# Side-chain replacements in a nanobody against a single-stranded DNA-binding protein

The target is a single-stranded DNA-binding protein from Piscirickettsiaceae, or possibly one domain of it.

Target sequence: MTTTANNNQANFFNLHLTGLAYVNRMREVKPKKGNPFTSVTLAFLRGSSDDVEYTYVDCIVRGSDALSLLQQWQESISDQQKVLVTAKVGDIFPEAFEHNNKTYASIKGRLLTIDMMKVNGDLVFEAEKLSKTDYFKKQNPTVTLDPQDPELKTREAWLANVGYEQISDFEWKL

Starting nanobody, the binder, numbered sequentially: DVQLQASGGGSVQAGGSLRLSCVASQNVFDGLFAGWYRQVPGSQRERVALIIGNSPEYAGSVEGRFTISRDNAKNSIYLQMNNLKPEDSAVYYCRADFYGTYWGQGTQVTVSS

Predicted structure:
């Protein structure tokens, strides 16, 4: 299938970290230059199941769905309730910082997605397990077809069948 | 350096009480995780009590008898141990997690029957 989907305008490499993490403090940051942003600290569970340890990742929240979910539960996070997520963080890099004459190691990154959230052990959000069709539609709100694809009509029929509308000769949208 | 100083251990008769204290040299208990662990020689260290955020959790063997608390103004956590049993005898270690894991030196608790 020769389709082109335009679902991401950012030019970031795919250096990602995924895992299960407790959400620590969440705050709005007002930098000297640039727009305000939301940051959150994630304590990712690591090590053996017998003696869990944590890797701290300080994130700028970039995924809009992730931001909305965190904002919905902002009072629980601020109240230091037990908030557990499955998260993906992108563009990660290590950073050492000093505090009270001790050097700490941190990972910095961009929080892209949250796929599951529990608050005090209760599941409050879980991303849908999508069929291949529904996953394609979520990742590709617009589709541009190759005009020289010998299977062009078959691909057009499929897009129409699954709910896309044609907006130009080779562009389709949901 | 982050230093955790545990104290308050000692010898007590079964049914008695002890209160453990753990003082940090800097504010590391204001993080998400702090707790108490114990170890008997020849055994693995086991979790006794945790605070995860504001939520205390206890091992089943101590629930109802032990209470963990945190005082961020004093950079301290505590473990109130009531109705002590001989099987509670161990070295008790405090733990904090703040961009790394920090352990206290331990305080011995001995419960005689």
């Amino acid at each position: 299938m020769t389709t082109t989907a335009n679902n991401n305008q950012a030019n970031f490499f795919n250096l990602h970290l995924t895992g299960l993490a407790y959400v620590n403090r969440m705050r709005e940051v007002k930098p000297k230059k640039g727009n305000p942003f939301t940051s959150v600290t994630l304590a990712f569970l690591r090590g053996s199941s017998d003696d869990v340890e944590y890797t701290y990742v300080d994130c700028i929240v970039r995924g809009s769905d992730a931001l909305s979910l965190l904002q919905q539960w902002q009072e629980s996070i601020s109240d230091q309730q037990k908030v557990l997520v499955t998260a993906k963080v992108g563009d990660i890099f290590p950073e050492a910082f000093e505090h009270n004459n001790k050097t700490y190691a941190s990972i910095k990154g961009r929080l892209l997605t949250i796929d599951m959230m529990k608050v005090n052990g209760d599941l409050v959000f879980e991303a849908e397990k999508l069929s291949k069709t529904d996953y394609f539609k979520k990742q590709n709100p617009t589709v541009t077809l190759d005009p020289q694809d010998p299977e062009l009509k078959t691909r057009e029929a499929w897009l129409a069948n699954v709910g896309y509308e044609q907006i130009s000769d080779f562009e389709w949208k949901l | 350096d982050v230093q955790l100083q545990a104290s308050g251990g000692g010898s007590v008769q079964a049914g008695g009480s002890l209160r453990l204290s753990c003082v940090a040299s800097q504010n590391v208990f204001d993080g998400l995780f702090a707790g108490w662990y114990r170890q008997v020689p020849g055994s693995q260290r086991e979790r006794v009590a945790l605070i995860i955020g504001n939520s205390p959790e206890y091992a089943g063997s101590v629930e109802g008898r032990f209470t963990i608390s945190r005082d961020n103004a004093k950079n301290s956590i505590y473990l109130q141990m009531n109705n002590l049993k001989p099987e509670d005898s161990a070295v008790y270690y405090c733990r904090a997690d703040f961009y790394g894991t920090y352990w206290g030196q331990g305080t011995q608790v001995t419960v005689s029957s």

Nothing here is measured in a laboratory: the structures are computed, and every outcome is a prediction.

## Trial 1

The binder receives glutamine in place of Gly53 (CDR2), which grazes target Gln80, and alanine in place of Phe98 (CDR3), which rests on target Tyr104. In this variant, the predicted bond with the target is far weaker than in the running best, here the starting design. No reliable pose emerges. Losing an aromatic contact could be responsible, but so could the new glutamine.

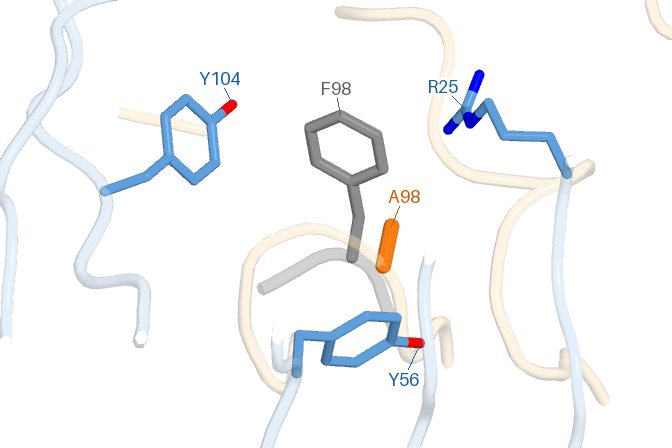
Alanine in place of Phe98, overlaid on the earlier pose near target Arg25, Tyr56 and Tyr104, with the old side chain gray, the new one orange and target residues blue. Only one of the repeated predictions is pictured each time, with dashes for its possible hydrogen bonds; only those that persist from model to model count as bonds in the text.

## Trial 2

Leucine in place of binder Gln26 (CDR1) comes with histidine in place of Tyr102 (CDR3). The glutamine hydrogen-bonds to target Tyr104, and the tyrosine lies against target Lys102. Against the target, the variant is predicted to perform on par with the running best, and it is not kept. Leu26 meets target His99, while His102 makes only faint contact. New backbone hydrogen bonds from binder Asp1 and Val2 may offset the losses.

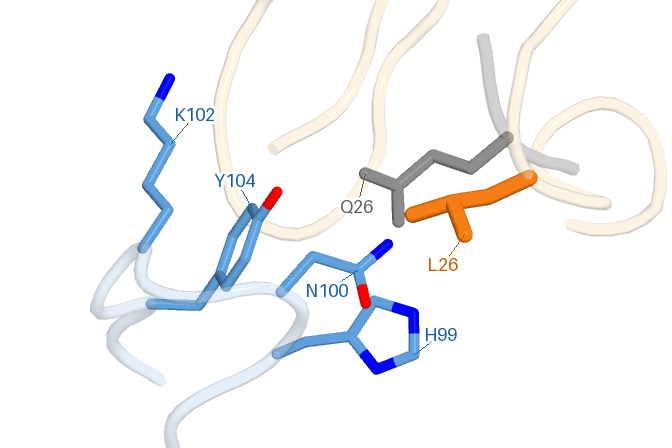
Leucine in place of Gln26, with target His99, Asn100, Lys102 and Tyr104.

## Trial 3

Next is aspartate in place of binder Ser55 (CDR2), which brushes target Lys82 and Asn120. In terms of predicted binding, this is a large step backward from the running best. The variant has no dependable pose. A carboxylate near a lysine might seem attractive, and the contacts do not explain the result.

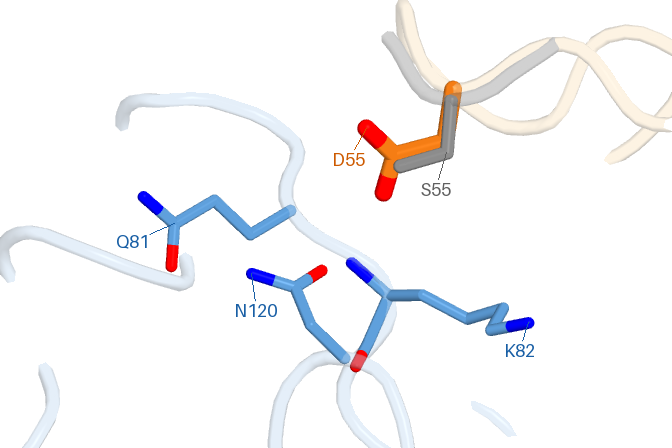
Aspartate in place of Ser55, overlaid on the earlier pose near target Gln81, Lys82 and Asn120.

## Trial 4

Glycine in place of binder Phe33 (CDR1) removes a ring that sits against target Tyr22, Ala43 and Tyr54. In the Gly33 variant, the modelled bond is about as strong as in the running best, which stays. Gly33 makes no lasting contact, but binder Leu32 now reaches target Ala43 and Tyr54. The neighbor probably covers for the missing ring.

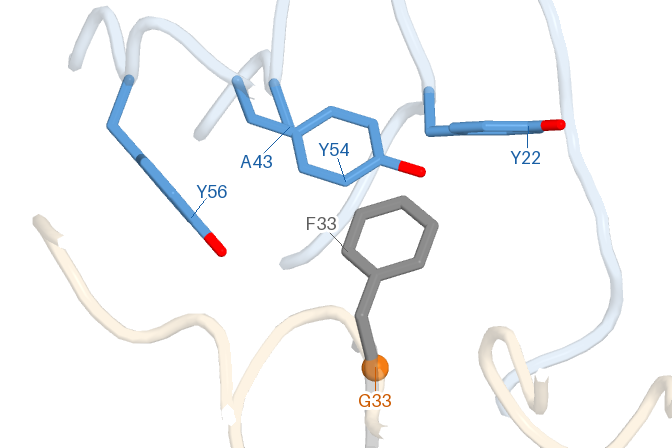
Glycine in place of Phe33, with target Tyr22, Ala43, Tyr54 and Tyr56.

## Trial 5

The binder takes phenylalanine in place of Leu32 (CDR1), which packs against target Asn24. The Phe32 variant is predicted to perform better than the running best and replaces it. The ring keeps that contact and adds target Tyr22 and Gln80. A broad, flat side chain likely covers more of this surface than leucine can.

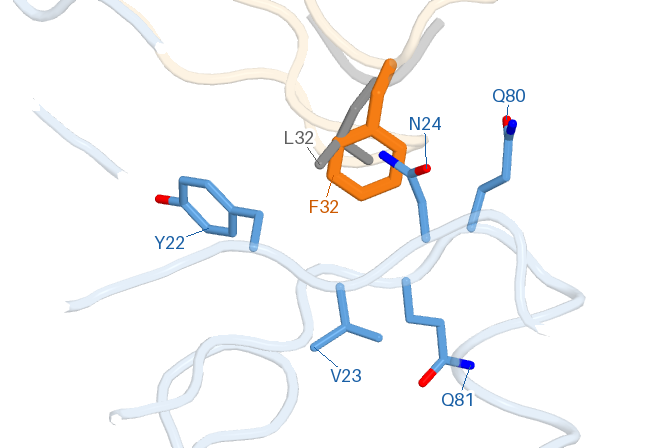
Phenylalanine in place of Leu32, with target Tyr22, Val23, Asn24, Gln80 and Gln81.

## Trial 6

This trial puts aspartate in place of binder Tyr102, whose ring lies against target Lys102. For predicted binding, Asp102 is a major step backward from the running best. No convincing pose is found. Histidine was tolerated here alongside Leu26, so a ring may suit this spot better than a short acid, despite the nearby positive charge.

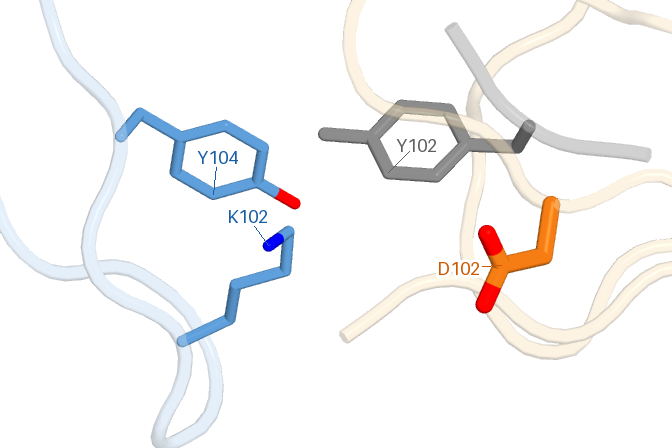
Aspartate in place of Tyr102, overlaid on the earlier pose near target Lys102 and Tyr104.

## Trial 7

Aspartate in place of binder Glu57 (CDR2) shortens a side chain that forms a salt bridge with target Lys82. In the Asp57 variant, the computed bond is much weaker than in the running best. Its placement on the target is uncertain. The charge is unchanged, so reach may be the issue: one methylene fewer could leave the lysine too distant.

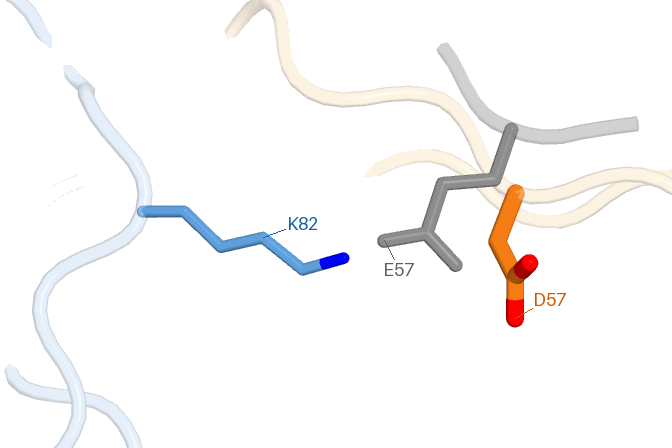
Aspartate in place of Glu57, with target Lys82.

## Trial 8

The replacement is leucine in place of binder Gly53, which only skims target Gln80. Against the target, the Leu53 variant is expected to perform better than the running best, and it is carried forward. Leucine settles against target Tyr22, Asn24 and Gln80, while binder Phe32 trades Gln80 for target Thr41 and Tyr56. The nonpolar side chain probably fills space that glycine left empty.

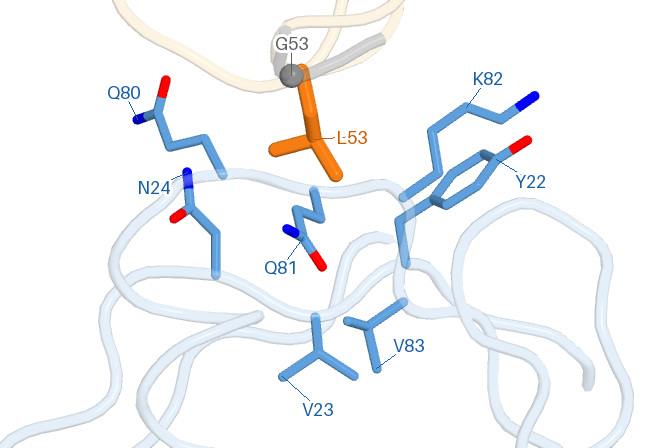
Leucine in place of Gly53, with target Tyr22, Asn24, Gln80 and their neighbors.

## Trial 9

CDR1 receives tyrosine in place of Gly31, which grazes target Asn24, and arginine in place of Phe33, now resting on target Tyr54. In predicted binding, the pair is a step backward from the running best.

Tyr31 packs against target Arg25 and Tyr56, and its backbone hydrogen-bonds to Asn24. Arg33 forms a salt bridge with target Glu53 and a hydrogen bond to the backbone of target Val52, which binder Arg95 lets go. Binder Gln26 also loses its hydrogen bond to target Tyr104. Neither replacement can be blamed separately, but added contacts evidently do not guarantee a better prediction.

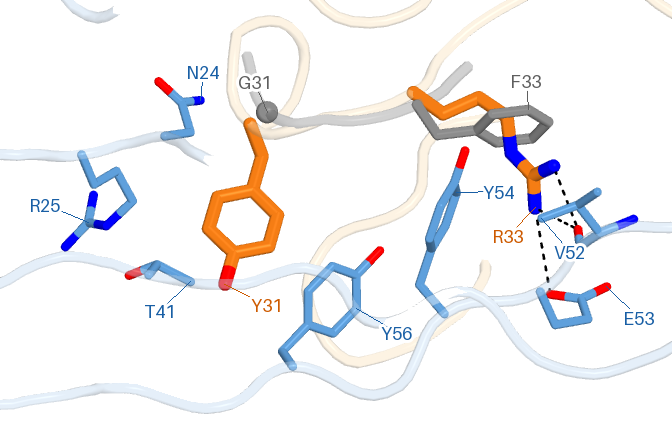
Tyrosine in place of Gly31 and arginine in place of Phe33, with target Asn24, Arg25, Glu53, Tyr54, Tyr56 and their neighbors.

## Trial 10

Proline in place of binder Tyr99 (CDR3) alters a residue that touches target Tyr56, Asp58, Phe97, Tyr104 and Ser106 and hydrogen-bonds to Asp58. In the Pro99 variant, the predicted bond is far weaker than in the running best. No trustworthy pose remains. Proline offers neither an aromatic ring nor a hydroxyl, and it may also distort the loop.

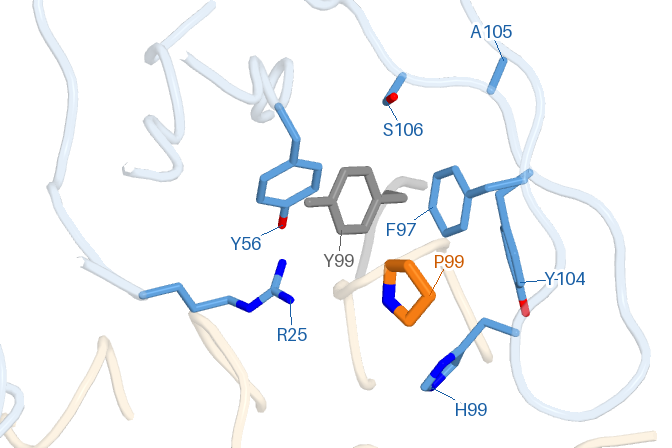
Proline in place of Tyr99, overlapping the view of target Tyr56, Phe97, Tyr104, Ser106 and their neighbors.

## Trial 11

Tyrosine in place of binder Phe98 and phenylalanine in place of Tyr99 move a hydroxyl one position back. Both original rings contact target Tyr104, and Tyr99 hydrogen-bonds to target Asp58. The variant is predicted to perform much worse than the running best. Its pose is unresolved. Phe99 cannot make that side-chain hydrogen bond, a plausible cause, though the added hydroxyl on Tyr98 may also interfere.

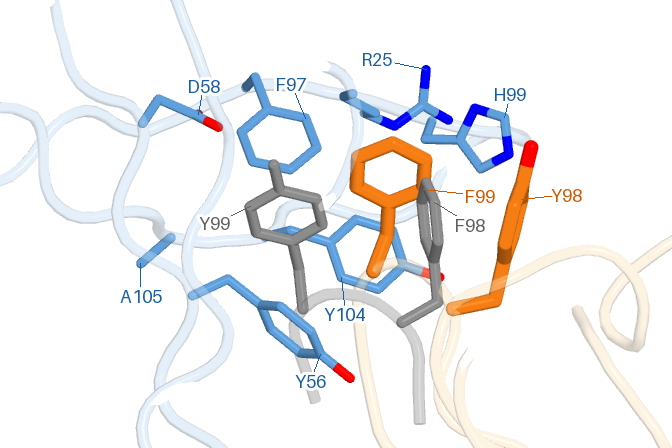
Tyrosine in place of Phe98 and phenylalanine in place of Tyr99, with target Tyr56, Asp58, Phe97, Tyr104 and their neighbors.

## Trial 12

The binder gets leucine in place of Phe32 and asparagine in place of Leu53. Both outgoing residues touch target Tyr22 and Asn24, and Phe32 extends to target Val23, Thr41, Ala43 and Tyr56. In terms of modelled binding, this is a large step backward from the running best.

Leu32 loses target Val23 and Thr41. Asn53 hydrogen-bonds to the backbone of target Val23 and Gln81 but no longer packs against Tyr22 or Asn24. These polar bonds apparently cannot repay the combined loss of packing.

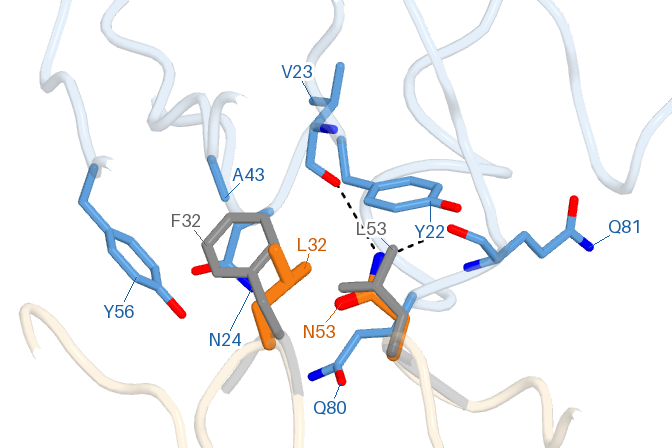
Leucine in place of Phe32 and asparagine in place of Leu53, with target Tyr22, Val23, Asn24, Gln80, Gln81 and their neighbors.

## Trial 13

Phenylalanine in place of binder Gly31 accompanies glutamate in place of Gly100 (CDR3). These glycines lightly touch target Asn24 and Tyr56, respectively. In this variant, the predicted bond is stronger than in the running best, and both replacements are kept.

Phe31 lies against target Arg25, Thr41 and Tyr56, and its backbone hydrogen-bonds to Asn24. Glu100 packs against target Tyr104 and forms a salt bridge with target Lys102, as binder Asp1 now does too. Added packing and charge pairing could both help. The similar Tyr31 belonged to a losing pair, so the ring cannot simply be given the credit.

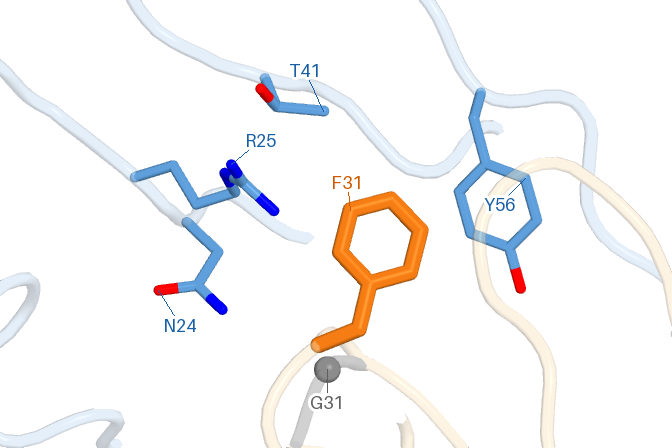
Phenylalanine in place of Gly31, with target Asn24, Arg25, Thr41 and Tyr56.

## Trial 14

Here the change is histidine in place of binder Tyr99, which still sits among the target's aromatic residues and hydrogen-bonds to its Asp58. Against the target, the His99 variant is predicted to perform worse than the running best. Histidine retains target Phe97 and Tyr104 but loses Tyr56, Asp58 and Ser106. The smaller ring seems too short to span the site.

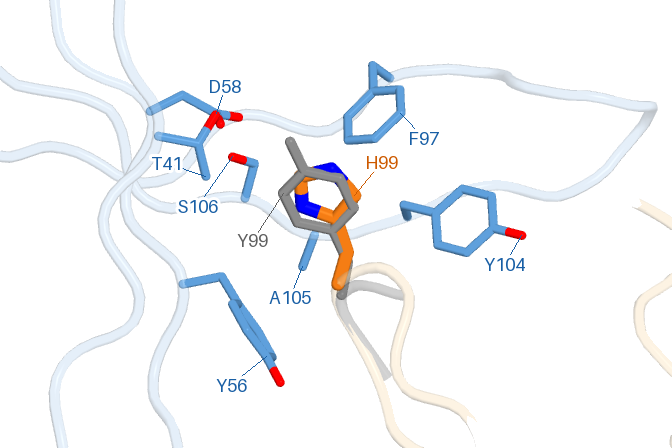
Histidine in place of Tyr99, with target Tyr56, Asp58, Phe97, Tyr104, Ser106 and their neighbors.

## Trial 15

Serine in place of binder Leu53 changes a residue nestled against target Tyr22, Asn24 and Gln80. In expected binding, Ser53 is a step backward from the running best. Of those contacts only Gln80 remains, and binder Phe31 and Phe32 both lose target Thr41. This suggests that leucine both fills space and helps seat the CDR1 rings.

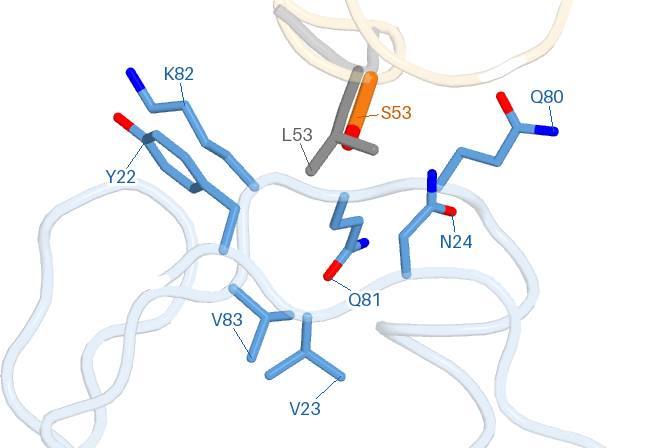
Serine in place of Leu53, with target Tyr22, Asn24, Gln80 and their neighbors.

## What the target wants from a binder

The best design overall comes from trial 13 and carries Phe31, Phe32, Leu53 and Glu100. It is predicted to bind far better than the starting nanobody, with a confidently modelled interface.

Final sequence: DVQLQASGGGSVQAGGSLRLSCVASQNVFDFFFAGWYRQVPGSQRERVALIILNSPEYAGSVEGRFTISRDNAKNSIYLQMNNLKPEDSAVYYCRADFYETYWGQGTQVTVSS

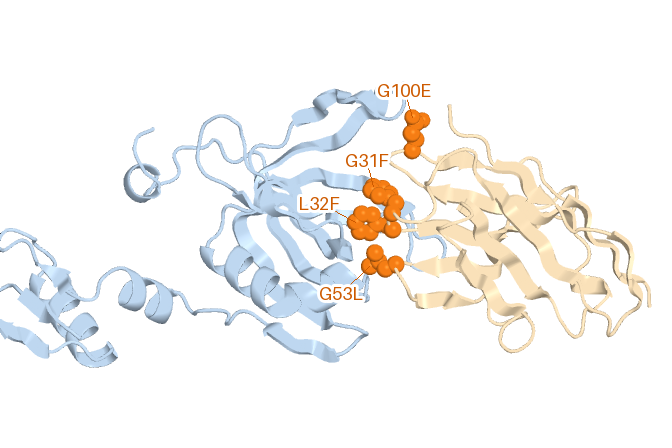
The whole final complex, with the target pale blue, the binder pale orange and side chains that differ from the start as orange spheres.

The predictions favor bulky nonpolar side chains over the target strands around Tyr22, Asn24 and Thr41. Binder Phe32 and Leu53 each help individually, and Phe31 extends this patch, although it is tested only together with Glu100. In CDR3, they favor tyrosine at binder position 99, where its ring meets target Tyr56, Phe97 and Tyr104 and its hydroxyl can reach Asp58. Long acidic side chains appear to suit the target's lysines, with binder Glu57 facing Lys82 and Glu100 facing Lys102. The ring of binder Phe33 seems dispensable, at least in the starting design.

The predictions argue against aspartate at binder positions 55, 57 and 102, even though each is near a target lysine. They also disfavor small polar residues at position 53, and every variant tried that gives up Tyr99.